# Reshaping a minibinder for a universal stress protein

Our starting design is a 63-residue minibinder set against a universal stress protein from Halobacteria. All structures and outcomes here come from computer predictions, not measurements.

Target: MTRVLVTVERADRDRALLERAKALAVGAETDEDLLVVALATPEAYEEIEETLAVIGRAEHTTYAEDDVLDGVSADVEDTANDVLEPDVGYELRTIVAGVDEQAEALLGVANRTGCDHIFLPGYRRSPTKKAIFGDRAQRVILDFDGSVTVGMN

Starting binder: PYFTVTPDGDIEVEGDPDEEEFFVYYVYYFITKNGREPTEEDYEEIEEAFEAEDYDKLEELVR

Modelled complex:
Amino acid sequence: MTRVLVTVERADRDRALLERAKALAVGAETDEDLLVVALATPEAYEEIEETLAVIGRAEHTTYAEDDVLDGVSADVEDTANDVLEPDVGYELRTIVAGVDEQAEALLGVANRTGCDHIFLPGYRRSPTKKAIFGDRAQRVILDFDGSVTVGMN
Amino acid sequence: PYFTVTPDGDIEVEGDPDEEEFFVYYVYYFITKNGREPTEEDYEEIEEAFEAEDYDKLEELVR
Repeated sequence: MTRVLVTVERADRDRALLERAKALAVGAETDEDLLVVALATPEAYEEIEETLAVIGRAEHTTYAEDDVLDGVSADVEDTANDVLEPDVGYELRTIVAGVDEQAEALLGVANRTGCDHIFLPGYRRSPTKKAIFGDRAQRVILDFDGSVTVGMN
Repeated sequence: PYFTVTPDGDIEVEGDPDEEEFFVYYVYYFITKNGREPTEEDYEEIEEAFEAEDYDKLEELVR
């Protein structure tokens, strides 16, 4: 059984990674849905939460955590629909975690869902001690018992 | 480009990596060979060898 997890941070940049994961899933002729993981920081979550709070005050309504999560992942969902449907079914999950915790969160989701291939974006910056230190792709490569594809933009 | 690390520890390369991307390739290869993340010292040795174009040293570090 082949199940693919594809990580999307920025829908515009990571569209190519989605297309790559789709190609693998089609080639494997699997019945498993792709697992699309929208990956966000608490700072990005807080920005959406603050925006909805402003709107809610003006309209006398209150937005729940699920509404905030939907806002965080909206662009990813739109892109996944565009790229994957109708050829490949997918399940969407949203992870909100700090940079240092994202690799463990991804590994946890992959293990709980039985994925054996992870796709994630890599960094293209010139390596510095600070920029490369704690790279989530390095941690995923080390700890994941399966295949890892890193897309270098 | 894409780097695919297989369960056997091999790295498959798709596309045409530039210099910075090839540096990252050696960092990933270090991990698959050594079973651990590079320390600052390991990273400095890889970076020094890479910038010096000392591919014999690079092969030693990731072997």

The binder's first strand runs alongside a target strand, with P1, F3 and V5 making backbone hydrogen bonds to target M152, V150 and V148. Its first helix lays Y28 and I31 against the target helix around Q138. Binder E14 forms a salt bridge with target R20, while D18 and E21 pair with target R124.

Each mutant is built on the baseline, the best design so far, and judged against it.

## Y2F/V24M/T32A/E40D

Binder Y2 lies against target L17, R20, T149 and G151. In the binder's helices, V24 meets target M152, T32 grazes I141, and E40 has no steady partner. Does Y2F/V24M/T32A/E40D raise binding?

Result: It does, in the prediction, and this mutant becomes the baseline. F2 adds target A16, and the longer M24 adds R124 and R125, although binder E21 loses its salt bridge. A32 and D40 only brush the target. Fuller packing may explain the gain, but no replacement is tested alone.

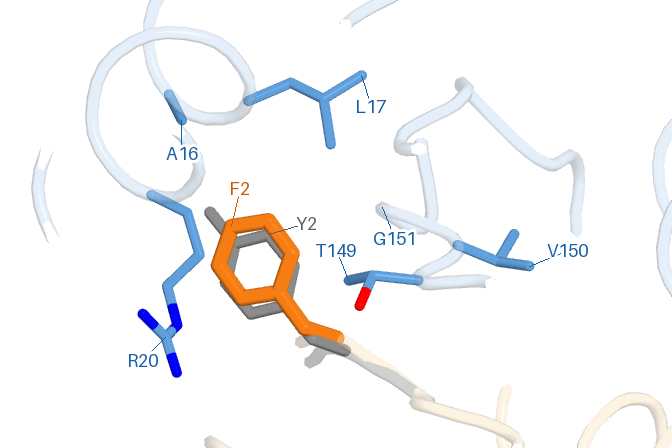
Y2F, with the old side chain gray and the new orange, beside target A16, L17, R20 and T149 in blue. Here and below, any dashes link polar atoms that lie close in one sampled model; the text counts only contacts that most of the models share.

## P1V/E14N/D18G/E21K

Binder P1 pairs with target M152, E14 and D18 form salt bridges with R20 and R124, and E21 touches R124 and M152. Is P1V/E14N/D18G/E21K positive, negative or null for affinity?

Result: Negative, most likely, with a large predicted drop. V1 keeps the backbone bond and N14 hydrogen-bonds to target R20, but G18 loses contact and K21 trades R124 for N153. Removing three acids and adding a lysine probably suits this arginine-rich surface poorly.

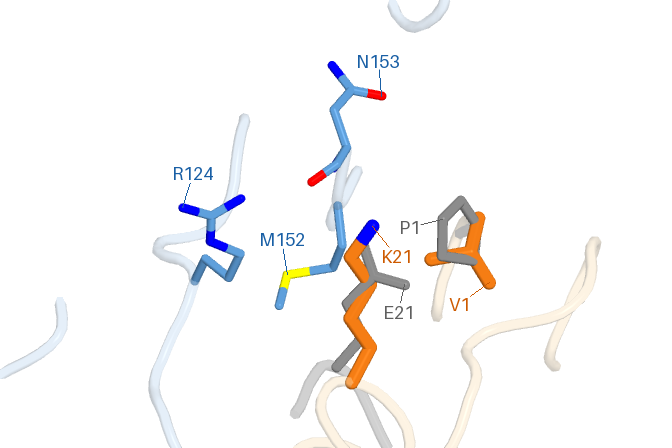
E21K and P1V with target R124, M152 and N153.

## F2I/E20Y

Binder F2 spans the target's R20 helix and T149 strand, while E20, on the first helix, forms a salt bridge with target R125. With F2I/E20Y, does the binder become less sticky?

Result: Yes, it is predicted to be less sticky. I2 touches only target R20. Y20 meets target R124 and M152 and hydrogen-bonds to the Y123 backbone, which may not make up for the lost charge pair.

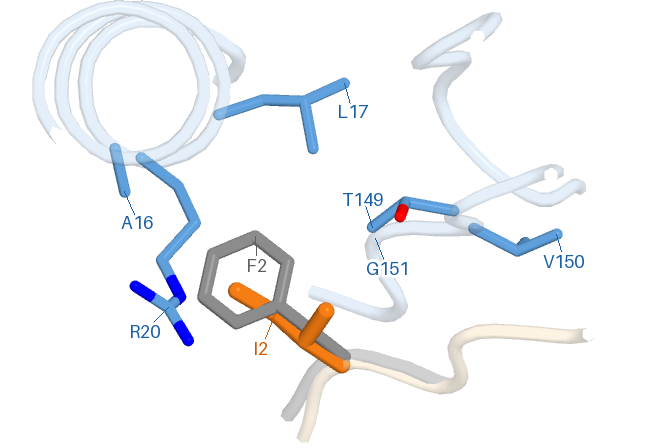
F2I with target A16, L17, R20 and T149.

## P1T/F50W

Binder P1 sits on target M152, and F50, on the second helix, grazes target R125. Does P1T/F50W raise binding?

Result: It doesn't; predicted binding falls sharply. T1 keeps proline's contacts, W50 meets target P127, and salt bridges rearrange nearby. The bulky tryptophan may disturb the target loop, but the contacts don't clearly explain so large a loss.

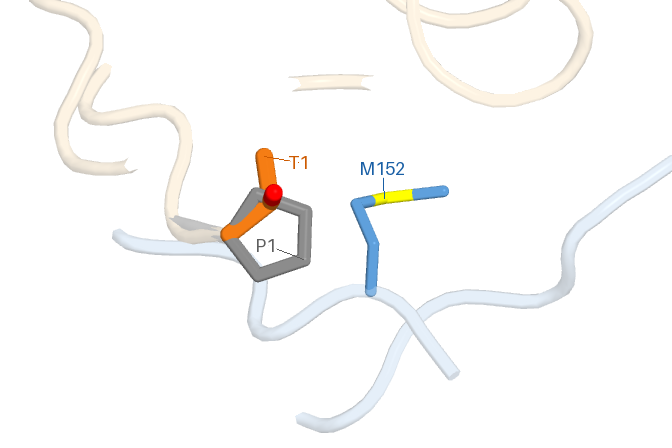
P1T beside target M152.

## D18N/A32L

Binder D18 reaches from a loop to target R124, and A32 skims target I141. How does D18N/A32L rate for affinity: positive, negative or null?

Result: Negative, by the prediction. Neither new residue holds a steady contact, and binder E20 also loses its salt bridge to target R125. Asparagine is close to aspartate in shape, so the missing charge is a plausible cause, though A32L may contribute.

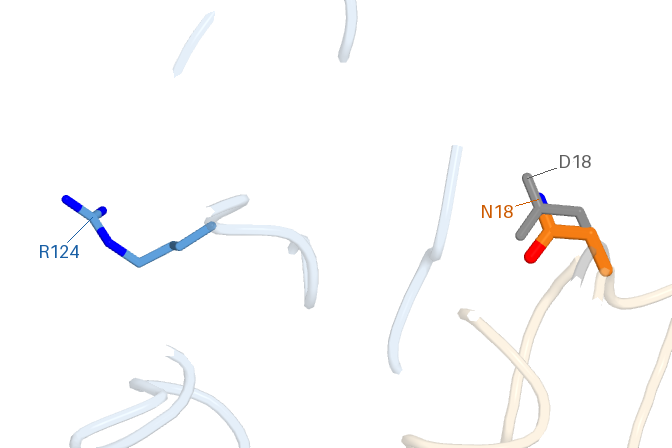
D18N beside target R124.

## V5G/D18A/D40E/E47D

Binder V5 rests on target I141, D40 brushes F133, and D18 and E47 pair with R124 and R125. Does V5G/D18A/D40E/E47D leave the binder less sticky?

Result: Yes, less sticky as modelled. G5 keeps its backbone bond but loses target I141, A18 and E40 have no steady partners, and D47 switches to target K130. Lost packing and lost arginine pairings could both matter.

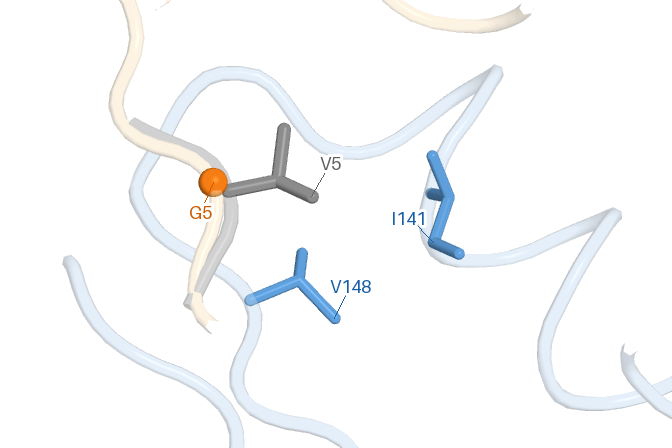
V5G with target I141 and V148.

## F2L/E20L/E21D/P38K

Binder F2 nestles by target A16 and L17, E20 and E21 both touch target R124, and P38, in a loop, grazes target Q138. Does F2L/E20L/E21D/P38K strengthen binding?

Result: It doesn't; computed binding is far weaker, and the binder shifts position. L2 touches target R20 and T149, L20 moves to M152, and D21 and K38 make little or no contact. Binder D18 also loses its salt bridge, suggesting that the hold on the target's arginine loop has loosened.

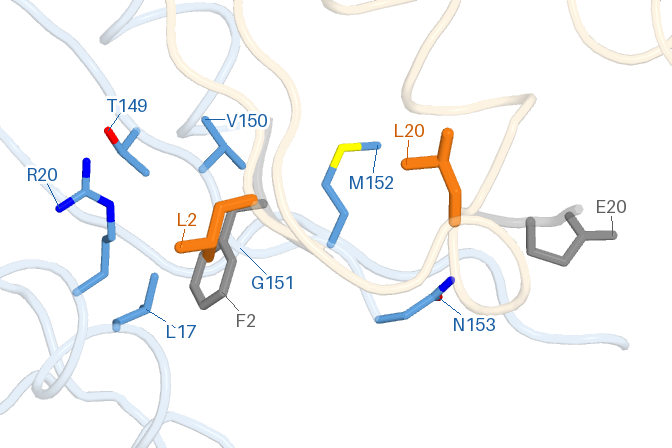
F2L and E20L with target L17, R20, T149 and M152.

## E14A/E21K/V27I/Y43F

Binder E14 pairs with target R20, E21 touches R124 and M152, and V27 meets Q138. From the second helix, binder Y43 hydrogen-bonds to that same glutamine. Is E14A/E21K/V27I/Y43F positive, negative or null?

Result: Negative for predicted affinity. I27 keeps its contact, but A14 cannot form a salt bridge and K21 leaves target R124. F43, now against target I132, lacks the hydroxyl for a hydrogen bond. These polar losses are the likely cost.

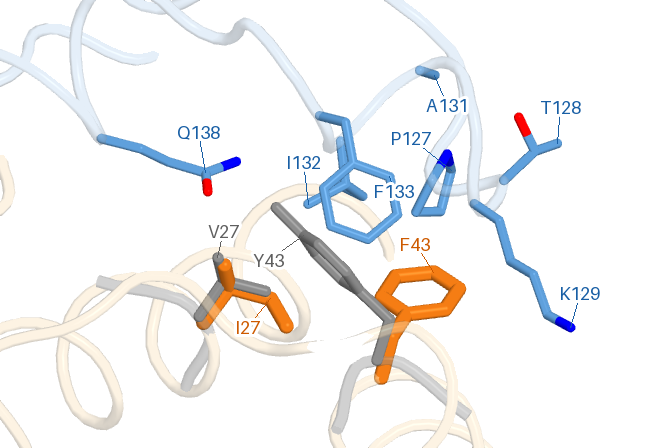
Y43F and V27I with target A131, I132, F133 and Q138.

## Y26W/E37M

Binder Y26, on the first helix, has no steady target contact. E37, in a loop, skims target G134, Q138, R139 and L142. With Y26W/E37M, does the binder become less sticky?

Result: No, it is predicted to become stickier, and both replacements join the baseline. M37 settles against target Q138 and L142, while W26 stays off the interface. Methionine plausibly suits the nonpolar leucine better than glutamate does, though an indirect effect of W26 remains possible.

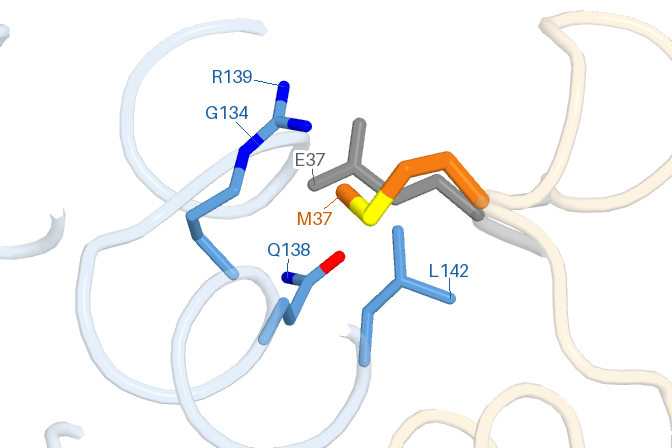
E37M with target G134, Q138, R139 and L142.

## E14V/I31R

Binder E14, on the second strand, pairs with target R20, and I31 covers target Q138, I141 and L142. Does E14V/I31R raise binding?

Result: It doesn't; modelled binding drops steeply as the binder changes position. V14 touches target R20 without a salt bridge. R31 hydrogen-bonds to target Q138 but gives up I141. A charge beside that nonpolar patch is probably costly, as is the lost acid.

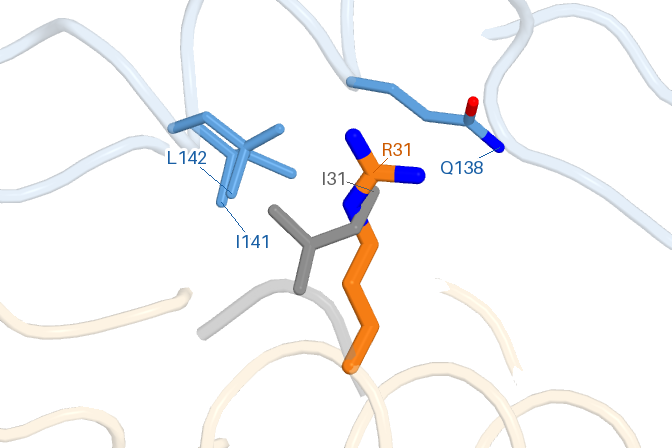
I31R with target Q138, I141 and L142.

## F3Y/E21Q/Y28L/E47R

Binder F3 and E21 touch target M152, Y28 spans A137, Q138, I141, V150 and M152, and E47 pairs with R125. Is F3Y/E21Q/Y28L/E47R positive, negative or null for affinity?

Result: Strongly negative, as computed. Y3 keeps its contacts and Q21 bonds to the target M152 backbone, but L28 reaches only F133 and I141. Binder R47 and E20 lack the former salt bridges to target R125. Reduced packing and the charge reversal may share the blame.

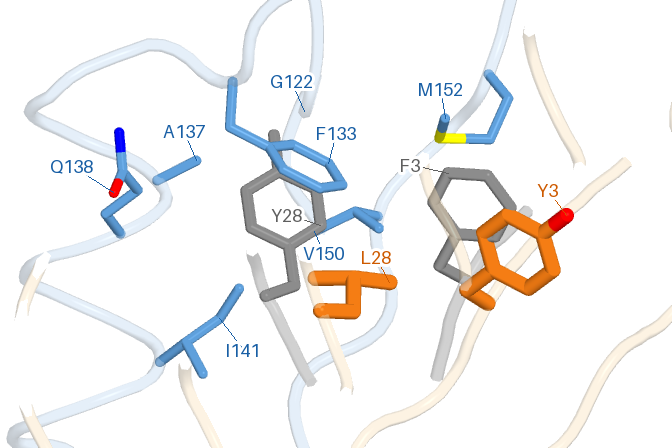
Y28L and F3Y with target F133, A137, Q138, I141, V150 and M152.

## P1M/P7L

At opposite ends of the binder's first strand, P1 meets target M152 and P7 meets G146 and S147. Does P1M/P7L make the binder less sticky?

Result: No, it is predicted to be about equally sticky, so the baseline stands. M1 preserves the backbone bond, and L7 lies against target D145 and G146. The strand pairing apparently doesn't require either proline.

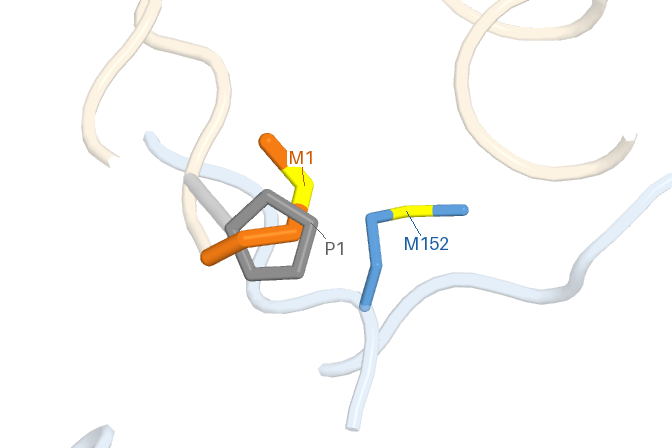
P1M beside target M152.

## F2G/F50Q

Binder F2 contacts target A16, L17, R20, T149 and G151, while F50 only brushes R125. Does F2G/F50Q raise binding?

Result: It doesn't; predicted binding is roughly flat, and the baseline is unchanged. G2 makes only glancing contacts, Q50 makes no steady ones, and binder E51 loses its salt bridge to target R125. The contacts don't explain this tolerance, which cautions against treating the F2 ring as essential.

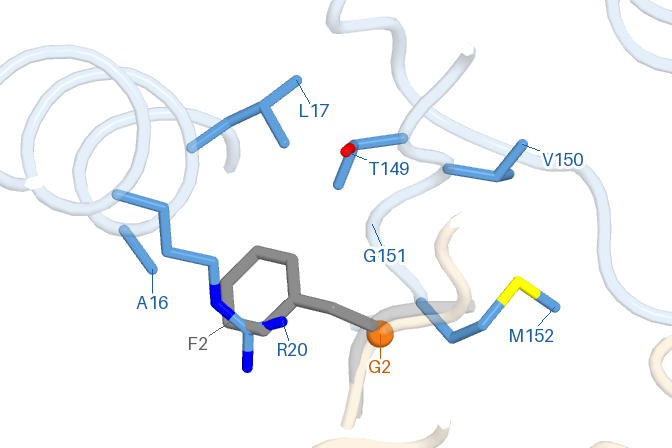
F2G with target A16, L17, R20 and the strand from T149 to M152.

## E21L/Y43M

Binder E21 rests on target R124 and M152. Y43 lies against target F133 and hydrogen-bonds to Q138 and the G134 backbone. Is E21L/Y43M positive, negative or null?

Result: Negative for expected affinity. L21 keeps the same partners, but M43 loses contact and binder E20 lets go of target R125. Methionine cannot reproduce tyrosine's hydrogen bonds, and removing an acid near the arginines may add to the loss.

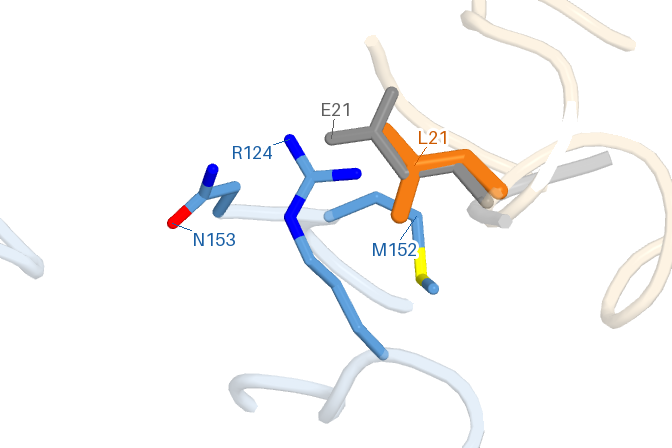
E21L with target R124, M152 and N153.

## P1F/F2W

Binder P1 pairs with target M152, and F2 sits between the target's R20 helix and T149 strand. With P1F/F2W, is the binder less sticky?

Result: Yes, far less sticky in the prediction. Both new residues keep the old partners, yet binder F3, V5 and E14 lose packing against target M152, I141 and R20, respectively. The larger rings may push their neighbours out of place.

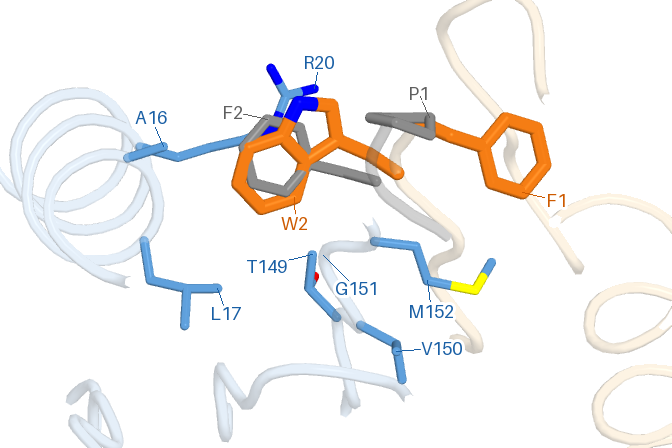
F2W and P1F with target A16, L17, R20, T149 and M152.

## E14I/D18E/E20Y/E21R

Binder E14, D18 and E20 form salt bridges with target R20, R124 and R125, and E21 touches R124 and M152. Does E14I/D18E/E20Y/E21R raise binding?

Result: It doesn't; it greatly lowers predicted binding. I14 only grazes target R20, and the other new residues have no steady contacts, even the still-acidic E18. The charge match with the target has probably broken down.

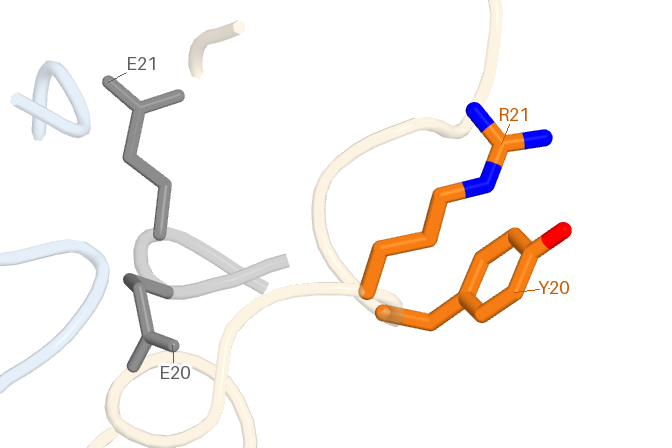
E20Y and E21R, with the old binder laid onto the new pose and no target residue close enough to draw.

## The final design

The best design carries Y2F/V24M/T32A/E40D plus Y26W/E37M. It is predicted to bind far better than the start, with a confidently modelled interface.

Final binder: PFFTVTPDGDIEVEGDPDEEEFFMYWVYYFIAKNGRMPTDEDYEEIEEAFEAEDYDKLEELVR

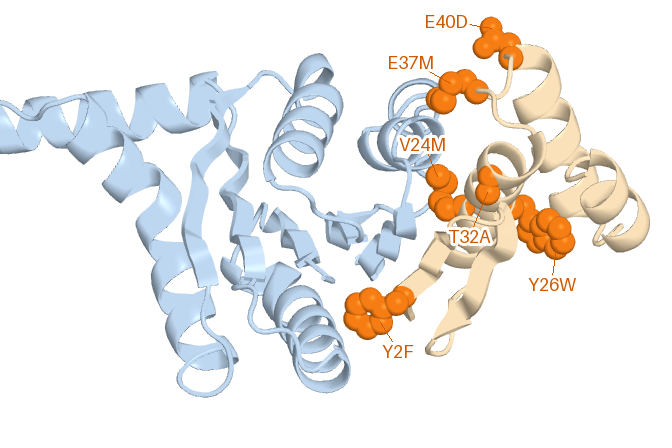
The final complex, with the target pale blue, the binder pale orange and side chains that differ from the start as orange spheres.

## What this target wants

The predictions favor a binder strand whose positions 1, 3 and 5 pair with the backbone of target M152, V150 and V148, with V5 also covering I141. Position 2 is less clear: phenylalanine fits, but glycine is tolerated alongside F50Q.

They also favor nonpolar packing, with binder M24 on target M152 and Y28, I31 and M37 along the target helix bearing Q138, I141 and L142. Binder Y43 supplies both a ring and hydrogen bonds. Around this core, acids suit the target's arginines: binder E14 faces R20, D18 and E21 face R124, and E20 and E47 face R125.

The predictions disfavor stripping those acids, charging position 31, shrinking Y28, losing the Y43 hydroxyl or crowding positions 1 and 2 with large rings. Every mutant combines replacements, so these overall patterns are firmer than the verdict on any single residue.